# Shaping a nanobody against a DUF6194 domain

How do you grip a surface that mixes aromatic rings with charges of both signs? That is the problem posed by this site on a DUF6194 domain-containing protein from Pseudomonadota. Covering rings calls for nonpolar side chains, but any charge buried along the way loses its water and needs a partner. All structures and binding outcomes here are computed, with nothing measured in the lab.

Target sequence: MEMALNDIRDWIQTALQDVEVDDSTADLYFFTGNDAKFPFATIVTHDDDHDSSSQLNREGIYRLNFPTDKETFQSLFPGIRGKADLQKASFNHQASDAFFPHPIYGAMRWVSVVNPDFVWPECKTLLARAREIRELRPTSW

Starting nanobody sequence: QVQLVESGGGLVQAGGSLRLSCAASGSSSIRLYEGWYRQAPGKQRELVAAILMFRKIRYADSVKGRFTLSRDNAKNTVYLQMNSLKPEDTAVYYCNVEGEGEYWGQGTQVTVSS

Folding the sequences together gives this model.
């Protein structure tokens, strides 16, 4: 089932503990209660001059982004064993309902998905893990 | 490894302006957080302004509307434009960059006379 952006926001805030949302701009940033510096998830809705590969300036399109640990990242992207593989790889950053390494932060094992649908159940598991990753290392990677 | 060099500090009269620069050099790495902190004598270090992941800019309430943070990607440099300076802004200003590691500059003194 394709998720509306607000359905994802509501799930993150209600199913996970100690979530603070920064919605002061059009993009949403999700933090643990003790970490205002590094989000454990974001939802972005528009391109900027730095990040435009997903073509987000289309009505109803958004991209959910979150970190993963090394084991999960390698499971999602088996051909990517290190940063060199990531730099050589090609992903369709515009495909909906498909995981891809974040166009910029993939080297830090951030993962993206445009408008999740069939992958939404897996996103819930990954988001819970992303919050755990951030809570355990609240100020640095 | 990243090395950070701050510049642009100095003495200025209240109401004046200064522009701080933080130039990063060394091994290339992804920047997740780039910010300025300040510490006045006898006080704790406090956030002034930061660029978070995904280019969100955050300011301390005490500097909103007076300070502007920006980044020059080509020069790998972060700038803090400080306008309408007050004596309360007097402090050592530190550049902080975080990503694969945590890095701090040595600090640059800003002194605002009344």
């Amino acid at each position: 089932m394709e998720m509306a952006l607000n359905d994802i926001r509501d799930w993150i805030q209600t199913a996970l503990q100690d979530v603070e949302v920064d919605d002061s701009t059009a993009d949403l940033y999700f933090f643990t209660g003790n970490d205002a510096k590094f989000p454990f998830a974001t939802i972005v809705t528009h391109d900027d001059d730095h990040d435009s590969s997903s073509q987000l300036n289309r009505e109803g399109i958004y991209r959910l982004n979150f970190p993963t640990d090394k084991e999960t990242f390698q499971s999602l992207f088996p051909g990517i064993r290190g940063k060199a593989d990531l730099q050589k790889a090609s992903f369709n950053h515009q495909a909906s309902d498909a995981f891809f390494p974040h166009p910029i932060y993939g080297a830090m094992r951030w993962v993206s998905v445009v408008n999740p649908d069939f992958v939404w159940p897996e996103c819930k598991t990954l988001l819970a893990r992303a919050r755990e990753i951030r809570e355990l290392r609240p100020t640095s990677w | 490894q990243v090395q950070l060099v701050e510049s642009g500090g100095g003495l200025v009269q209240a109401g004046g302006s200064l522009r701080l620069s933080c130039a990063a050099s060394g091994s290339s790495s992804i920047r997740l957080y780039e910010g300025w902190y300040r510490q006045a004598p006898g006080k704790q270090r406090e956030l002034v302004a930061a660029i978070l992941m995904f280019r969100k800019i955050r300011y301390a309430d005490s500097v909103k509307g007076r300070f502007t943070l920006s980044r020059d990607n080509a020069k790998n440099t972060v700038y803090l434009q400080m306008n309408s300076l007050k004596p309360e802004d007097t402090a050592v200003y530190y550049c902080n960059v975080e990503g694969e590691g945590e890095y701090w500059g040595q600090g640059t003194q800003v002194t605002v006379s009344s």

Numbering is sequential along each chain and follows no antibody scheme. Substitutions are always in the binder, and each trial is compared with the reference, meaning the best design so far.

## Trial 1: Y33Q

Carrying Y33Q, the binder is predicted to bind worse than the reference. Y33, in CDR1, lies against target K37 and F38, and with glutamine there the complex has no reliable pose. A ring can cover both a lysine's hydrocarbon stem and a phenylalanine, which a flexible amide probably does poorly. Tyrosine stays.

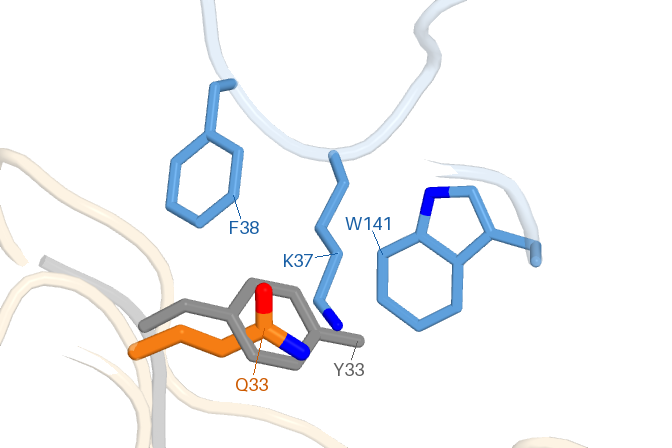
Y33Q near target K37, F38 and W141, with the old side chain gray, the new one orange and target residues blue. In every panel, a dashed line is a polar contact in that particular model; the text counts only contacts that most of the models share.

## Trial 2: I30T, R31Y, L52D, K56F

If I30T, R31Y, L52D and K56F are introduced together, predicted binding weakens sharply. In the reference, CDR1's I30 rests on target Y105, which R31 only grazes. In CDR2, L52 contacts target F31, while K56 pairs with target D22, hydrogen-bonds to S24 and lies against Y29.

The variant has no dependable pose and is dropped. Placing aspartate against a ring is plausibly costly, but the four effects cannot be separated.

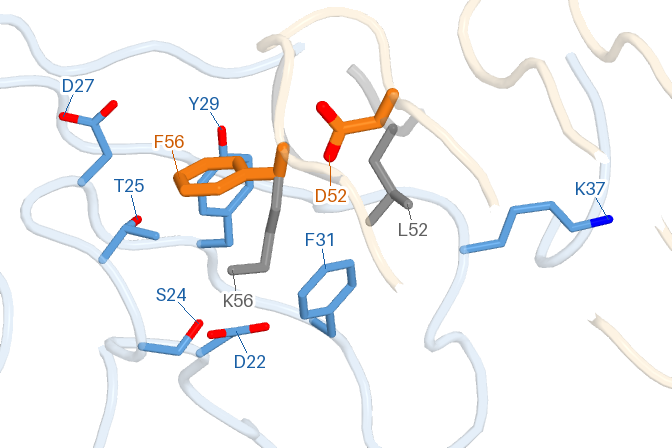
K56F and L52D laid onto the earlier design's pose, near target D22, S24, Y29 and F31.

## Trial 3: R55S

The R55S variant is expected to bind on par with the reference. CDR2's R55 leans on target H50, whereas serine only brushes Y29, D48 and H50. Binder N73 picks up a hydrogen bond to that histidine, which may offset the loss. The reference keeps its arginine.

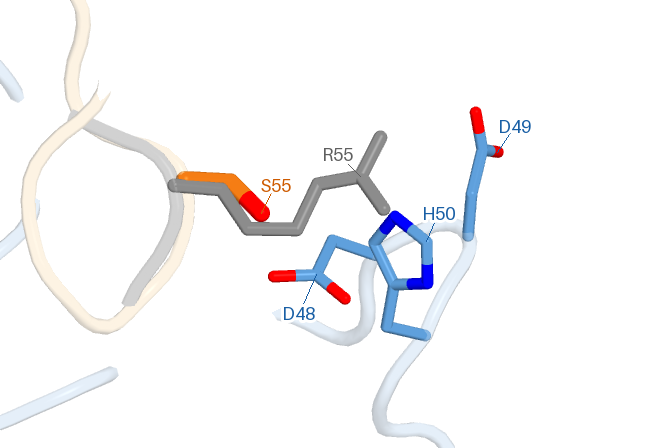
R55S beside target D48, D49 and H50.

## Trial 4: Y33E

Y33E falls far behind the reference in predicted binding. An acid next to target K37 looks attractive on paper, but no convincing pose emerges. As with glutamine, the likely cost is losing the ring that covers K37 and F38, so the substitution is discarded.

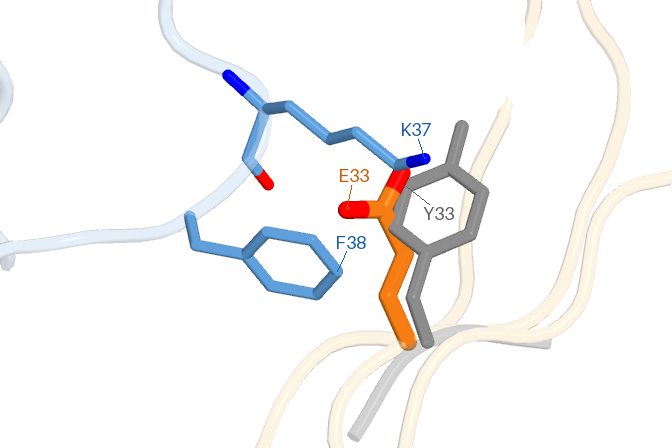
Y33E beside target K37 and F38.

## Trial 5: R31I

The R31I variant is expected to keep the reference's affinity. Arginine and isoleucine both make only glancing contact with target Y105. This CDR1 side chain seems too peripheral for its charge to matter much, and the reference is unchanged.

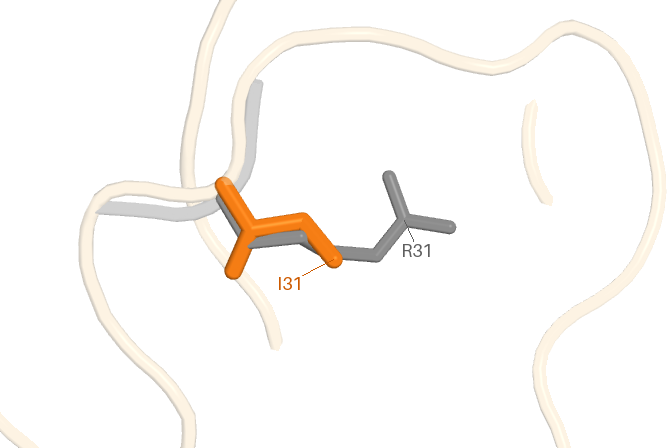
R31I, with no target residue close enough to be drawn.

## Trial 6: Y33R

For Y33R, predicted affinity is down by a large margin. The tyrosine's packing on target K37 and F38 again gives way to an uncertain pose. Repulsion from K37 could contribute, but an amide, an acid and a base have now all lost here, making the missing ring the simplest shared explanation. Y33 is retained.

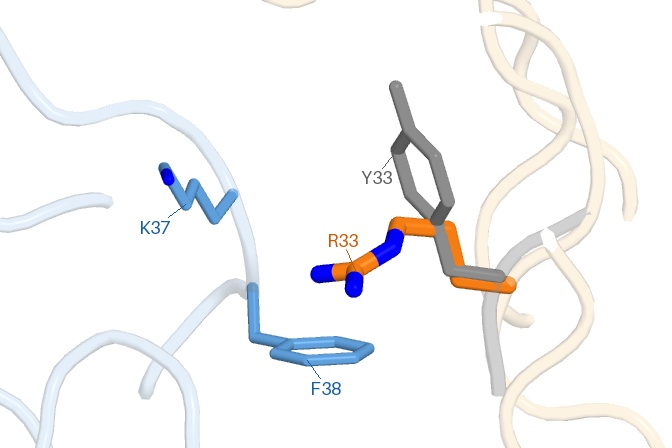
Y33R beside target K37 and F38.

## Trial 7: G99D

With G99D, the binder is modelled as binding much like the reference. G99, in CDR3, skims target M108 and W141, and aspartate finds no lasting partner. Binder E102 gains a salt bridge to target K37, without an overall benefit. Glycine stays.

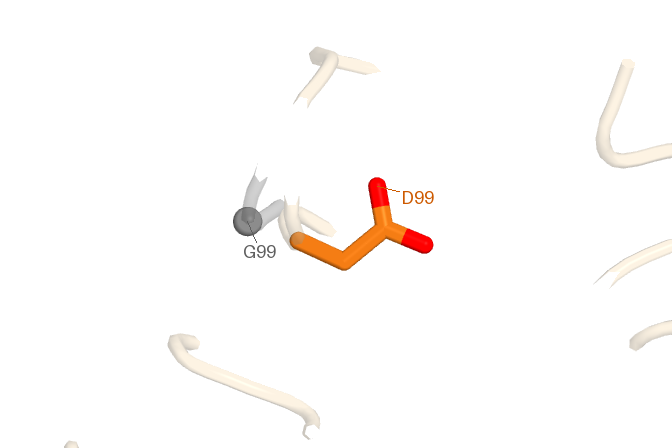
G99D, with no target residue near enough to be shown.

## Trial 8: G99N

If G99N goes in, predicted binding stays about the same. Asparagine also gives up glycine's faint contacts without forming steady ones, and binder E102 again reaches target K37. The acid and its amide behave alike, suggesting that this position contributes little. It is not carried forward.

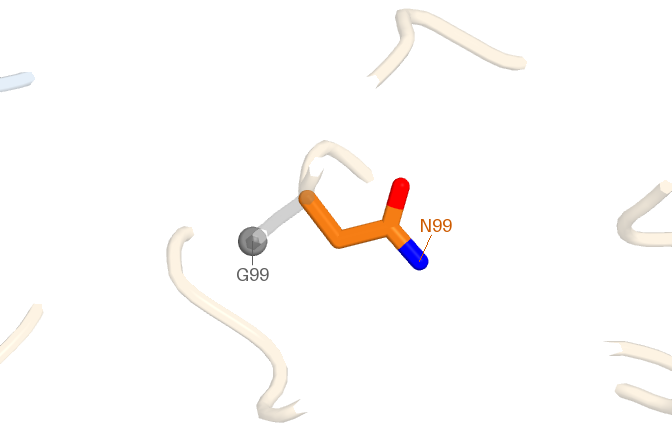
G99N, with no target residue within drawing range.

## Trial 9: L32F, Y33S, E98D, E100I

The variant combining L32F, Y33S, E98D and E100I shows weaker predicted binding than the reference. CDR1's L32 sits among target F38, Y105, M108 and W141. In CDR3, E98 contacts F38 and pairs with K37, while E100 pairs with K83 and touches M108.

The variant's pose is too uncertain to read, and the set is dropped. Losing Y33 is a reasonable suspect, as is removing the partner of K83, but no member is isolated.

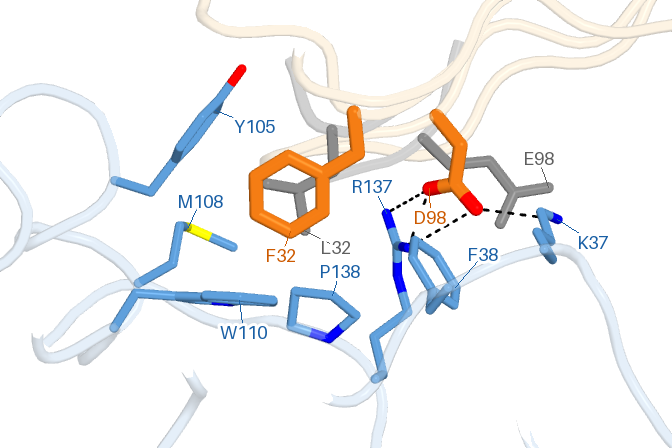
L32F and E98D near target K37, F38, Y105, M108 and R137.

## Trial 10: E98D

On its own, E98D outperforms the reference in predicted binding and takes its place. The shorter acid keeps the salt bridge to target K37 and the contact with F38, and adds a bridge to R137. Binder E102 also engages K37, while I30 loses its packing on target Y105.

The E102 bridge brought no gain in the position 99 trials, so aspartate's fit between two basic residues is the likelier explanation. Notice that this same substitution belonged to the losing set in trial 9.

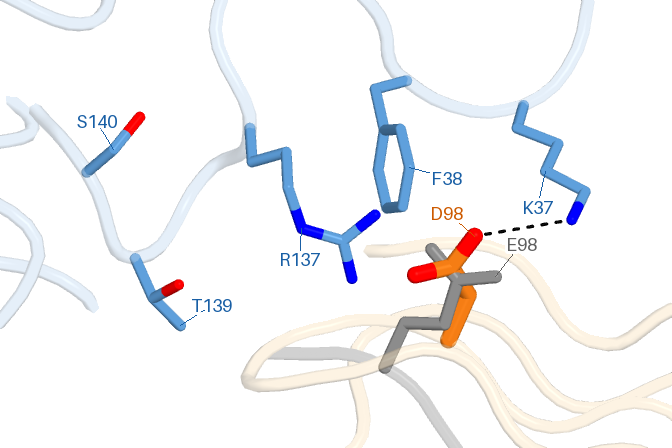
E98D with target K37, F38 and R137.

## Trial 11: L32I, Y33I, R55S, N96Y

The variant with L32I, Y33I, R55S and N96Y is expected to lose a great deal of affinity. In the current reference, L32 and Y33 cover target F38, Y105 and K37, R55 pairs with D49, and CDR3's N96 hydrogen-bonds to K37.

No trustworthy pose remains, and the set is discarded. R55S was neutral earlier, so suspicion falls on the changes around K37 and F38, where two neighbours become beta-branched and a small amide becomes a bulky ring. Their individual costs are unknown.

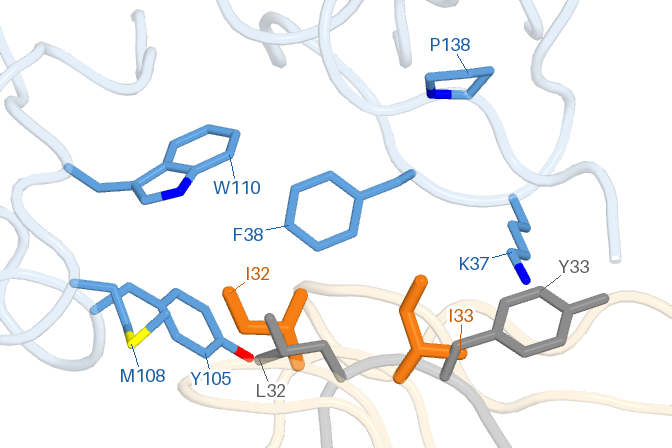
L32I and Y33I near target K37, F38, Y105 and M108.

## Trial 12: K56Y

For K56Y, predicted affinity is up, and this becomes the reference. Lysine had a salt bridge to target D22 and hydrogen bonds to S24 and T25. Tyrosine hydrogen-bonds to D22, keeps the packing on D22 and Y29, and extends it to target F31. It plausibly suits this strand surface because it serves both the acid and the rings.

The pose also shifts, so the gain may not be purely local. Binder I30, L32 and L52 gain contacts with target Y105, M108 and P39 respectively, while binder F54 leaves Y29, T42 and H102.

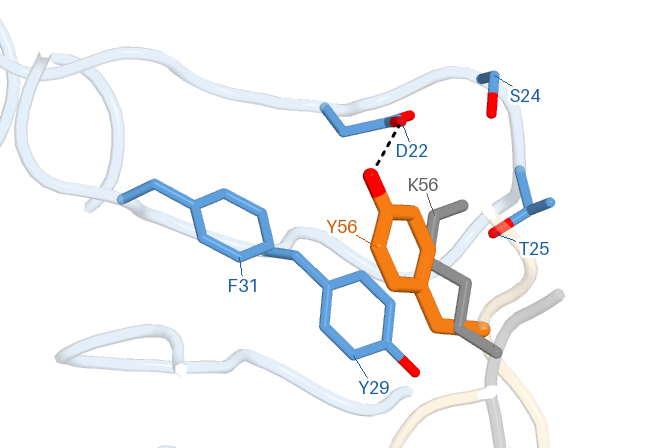
K56Y with target D22, S24, T25, Y29 and F31.

## Trial 13: Y33T, R55L, Y56L, R58G

Carrying Y33T, R55L, Y56L and R58G, the binder is predicted to bind worse than the reference. T33 still touches target K37 and F38 and adds W141, but CDR2 gives up a lot. R55, which in the shifted pose pairs with target D27, D48 and D51, becomes a leucine that only rests on D48. L56 lacks tyrosine's hydrogen bond to D22 and its contact with target F31, and G58 loses arginine's contact with that same ring.

Binder M53 gains target Y29, while N96 loses its bond to K37. The lost polar pairings could explain the decline, though none is tested alone. The reference stands.

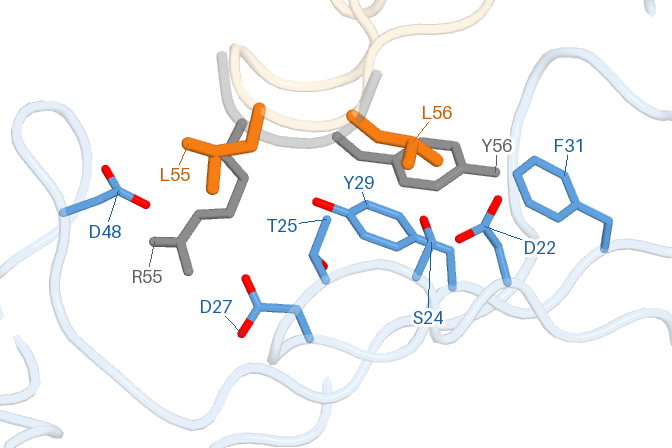
R55L and Y56L near target D22, D27, Y29, F31 and D48.

## Trial 14: R31F, L32F, L52F, D98V

If R31F, L32F, L52F and D98V are introduced together, predicted binding improves, giving a new reference. Binder F31 merely grazes target Y105, as arginine did. F32 keeps F38, Y105 and M108 and adds W141. F52 trades target F31 for Y29 and W110 while holding P39. V98 gives up the K37 salt bridge and sits against F38 and W141, and binder R55 loses its bridge to D51.

Broader nonpolar coverage of the target's rings probably outweighs the lost charge pairs, although the credit belongs to the whole set. An acid at 98 is evidently dispensable in this combination.

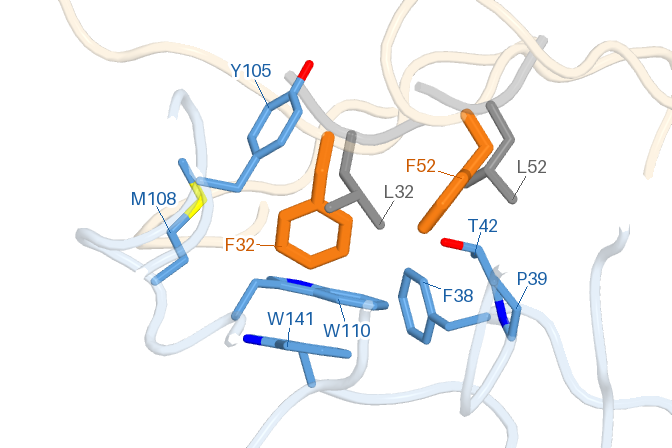
L32F and L52F among target F38, P39, Y105, M108, W110 and W141.

## Trial 15: G99D

In this new background, the G99D variant is expected to bind about as well as the reference. Glycine skims target M108 and W141, and aspartate skims only M108. Binder F31 gains a backbone hydrogen bond to target Y105, F32 reaches W110, and N73 bonds to H50. These extra contacts bring no clear gain, so glycine stays.

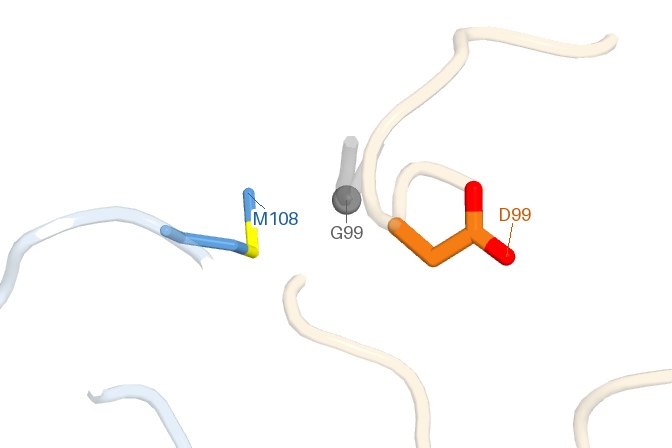
G99D beside target M108.

## What this target wants from a binder

The best design is the one from trial 14, carrying R31F, L32F, L52F, K56Y and E98V (by way of aspartate). It is predicted to bind far better than the starting nanobody, with a confidently modelled interface.

Final sequence: QVQLVESGGGLVQAGGSLRLSCAASGSSSIFFYEGWYRQAPGKQRELVAAIFMFRYIRYADSVKGRFTLSRDNAKNTVYLQMNSLKPEDTAVYYCNVVGEGEYWGQGTQVTVSS

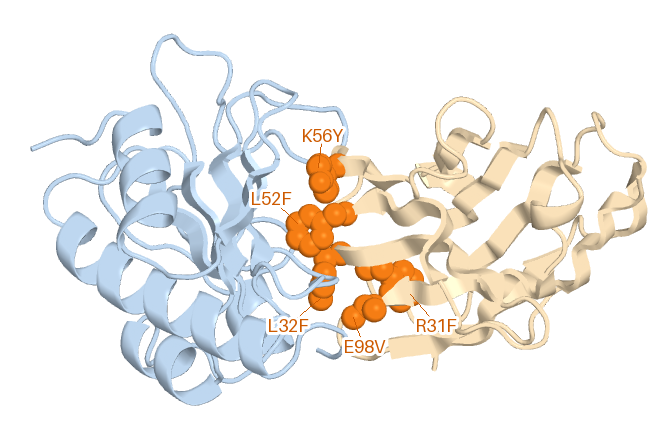
The final complex, with the target pale blue, the binder pale orange and side chains that differ from the start as orange spheres.

The predictions favor a nonpolar, largely aromatic core. Binder Y33 covers target K37 and F38, and Y56 meets target Y29 and F31 while hydrogen-bonding to D22. These two tyrosines have the clearest support from single substitutions. Phenylalanines at 32 and 52 and valine at 98, favored as part of a set, join M53 in covering target F38, Y105, W110 and W141.

Around that core, the favored design supplies matching polar partners. Binder R55 faces target D27 and D48, E100 pairs with K83, and N96 and E102 attend to K37. These rest mainly on modelled contacts rather than isolated tests. Binder positions 31 and 99 appear tolerant of the side chains tried.

Above all, the predictions argue against replacing Y33 with a flexible polar or charged residue, or stripping CDR2 of several polar partners at once. They also caution against preserving every salt bridge on principle, since the best design trades those at 56 and 98 for closer coverage of the target's rings.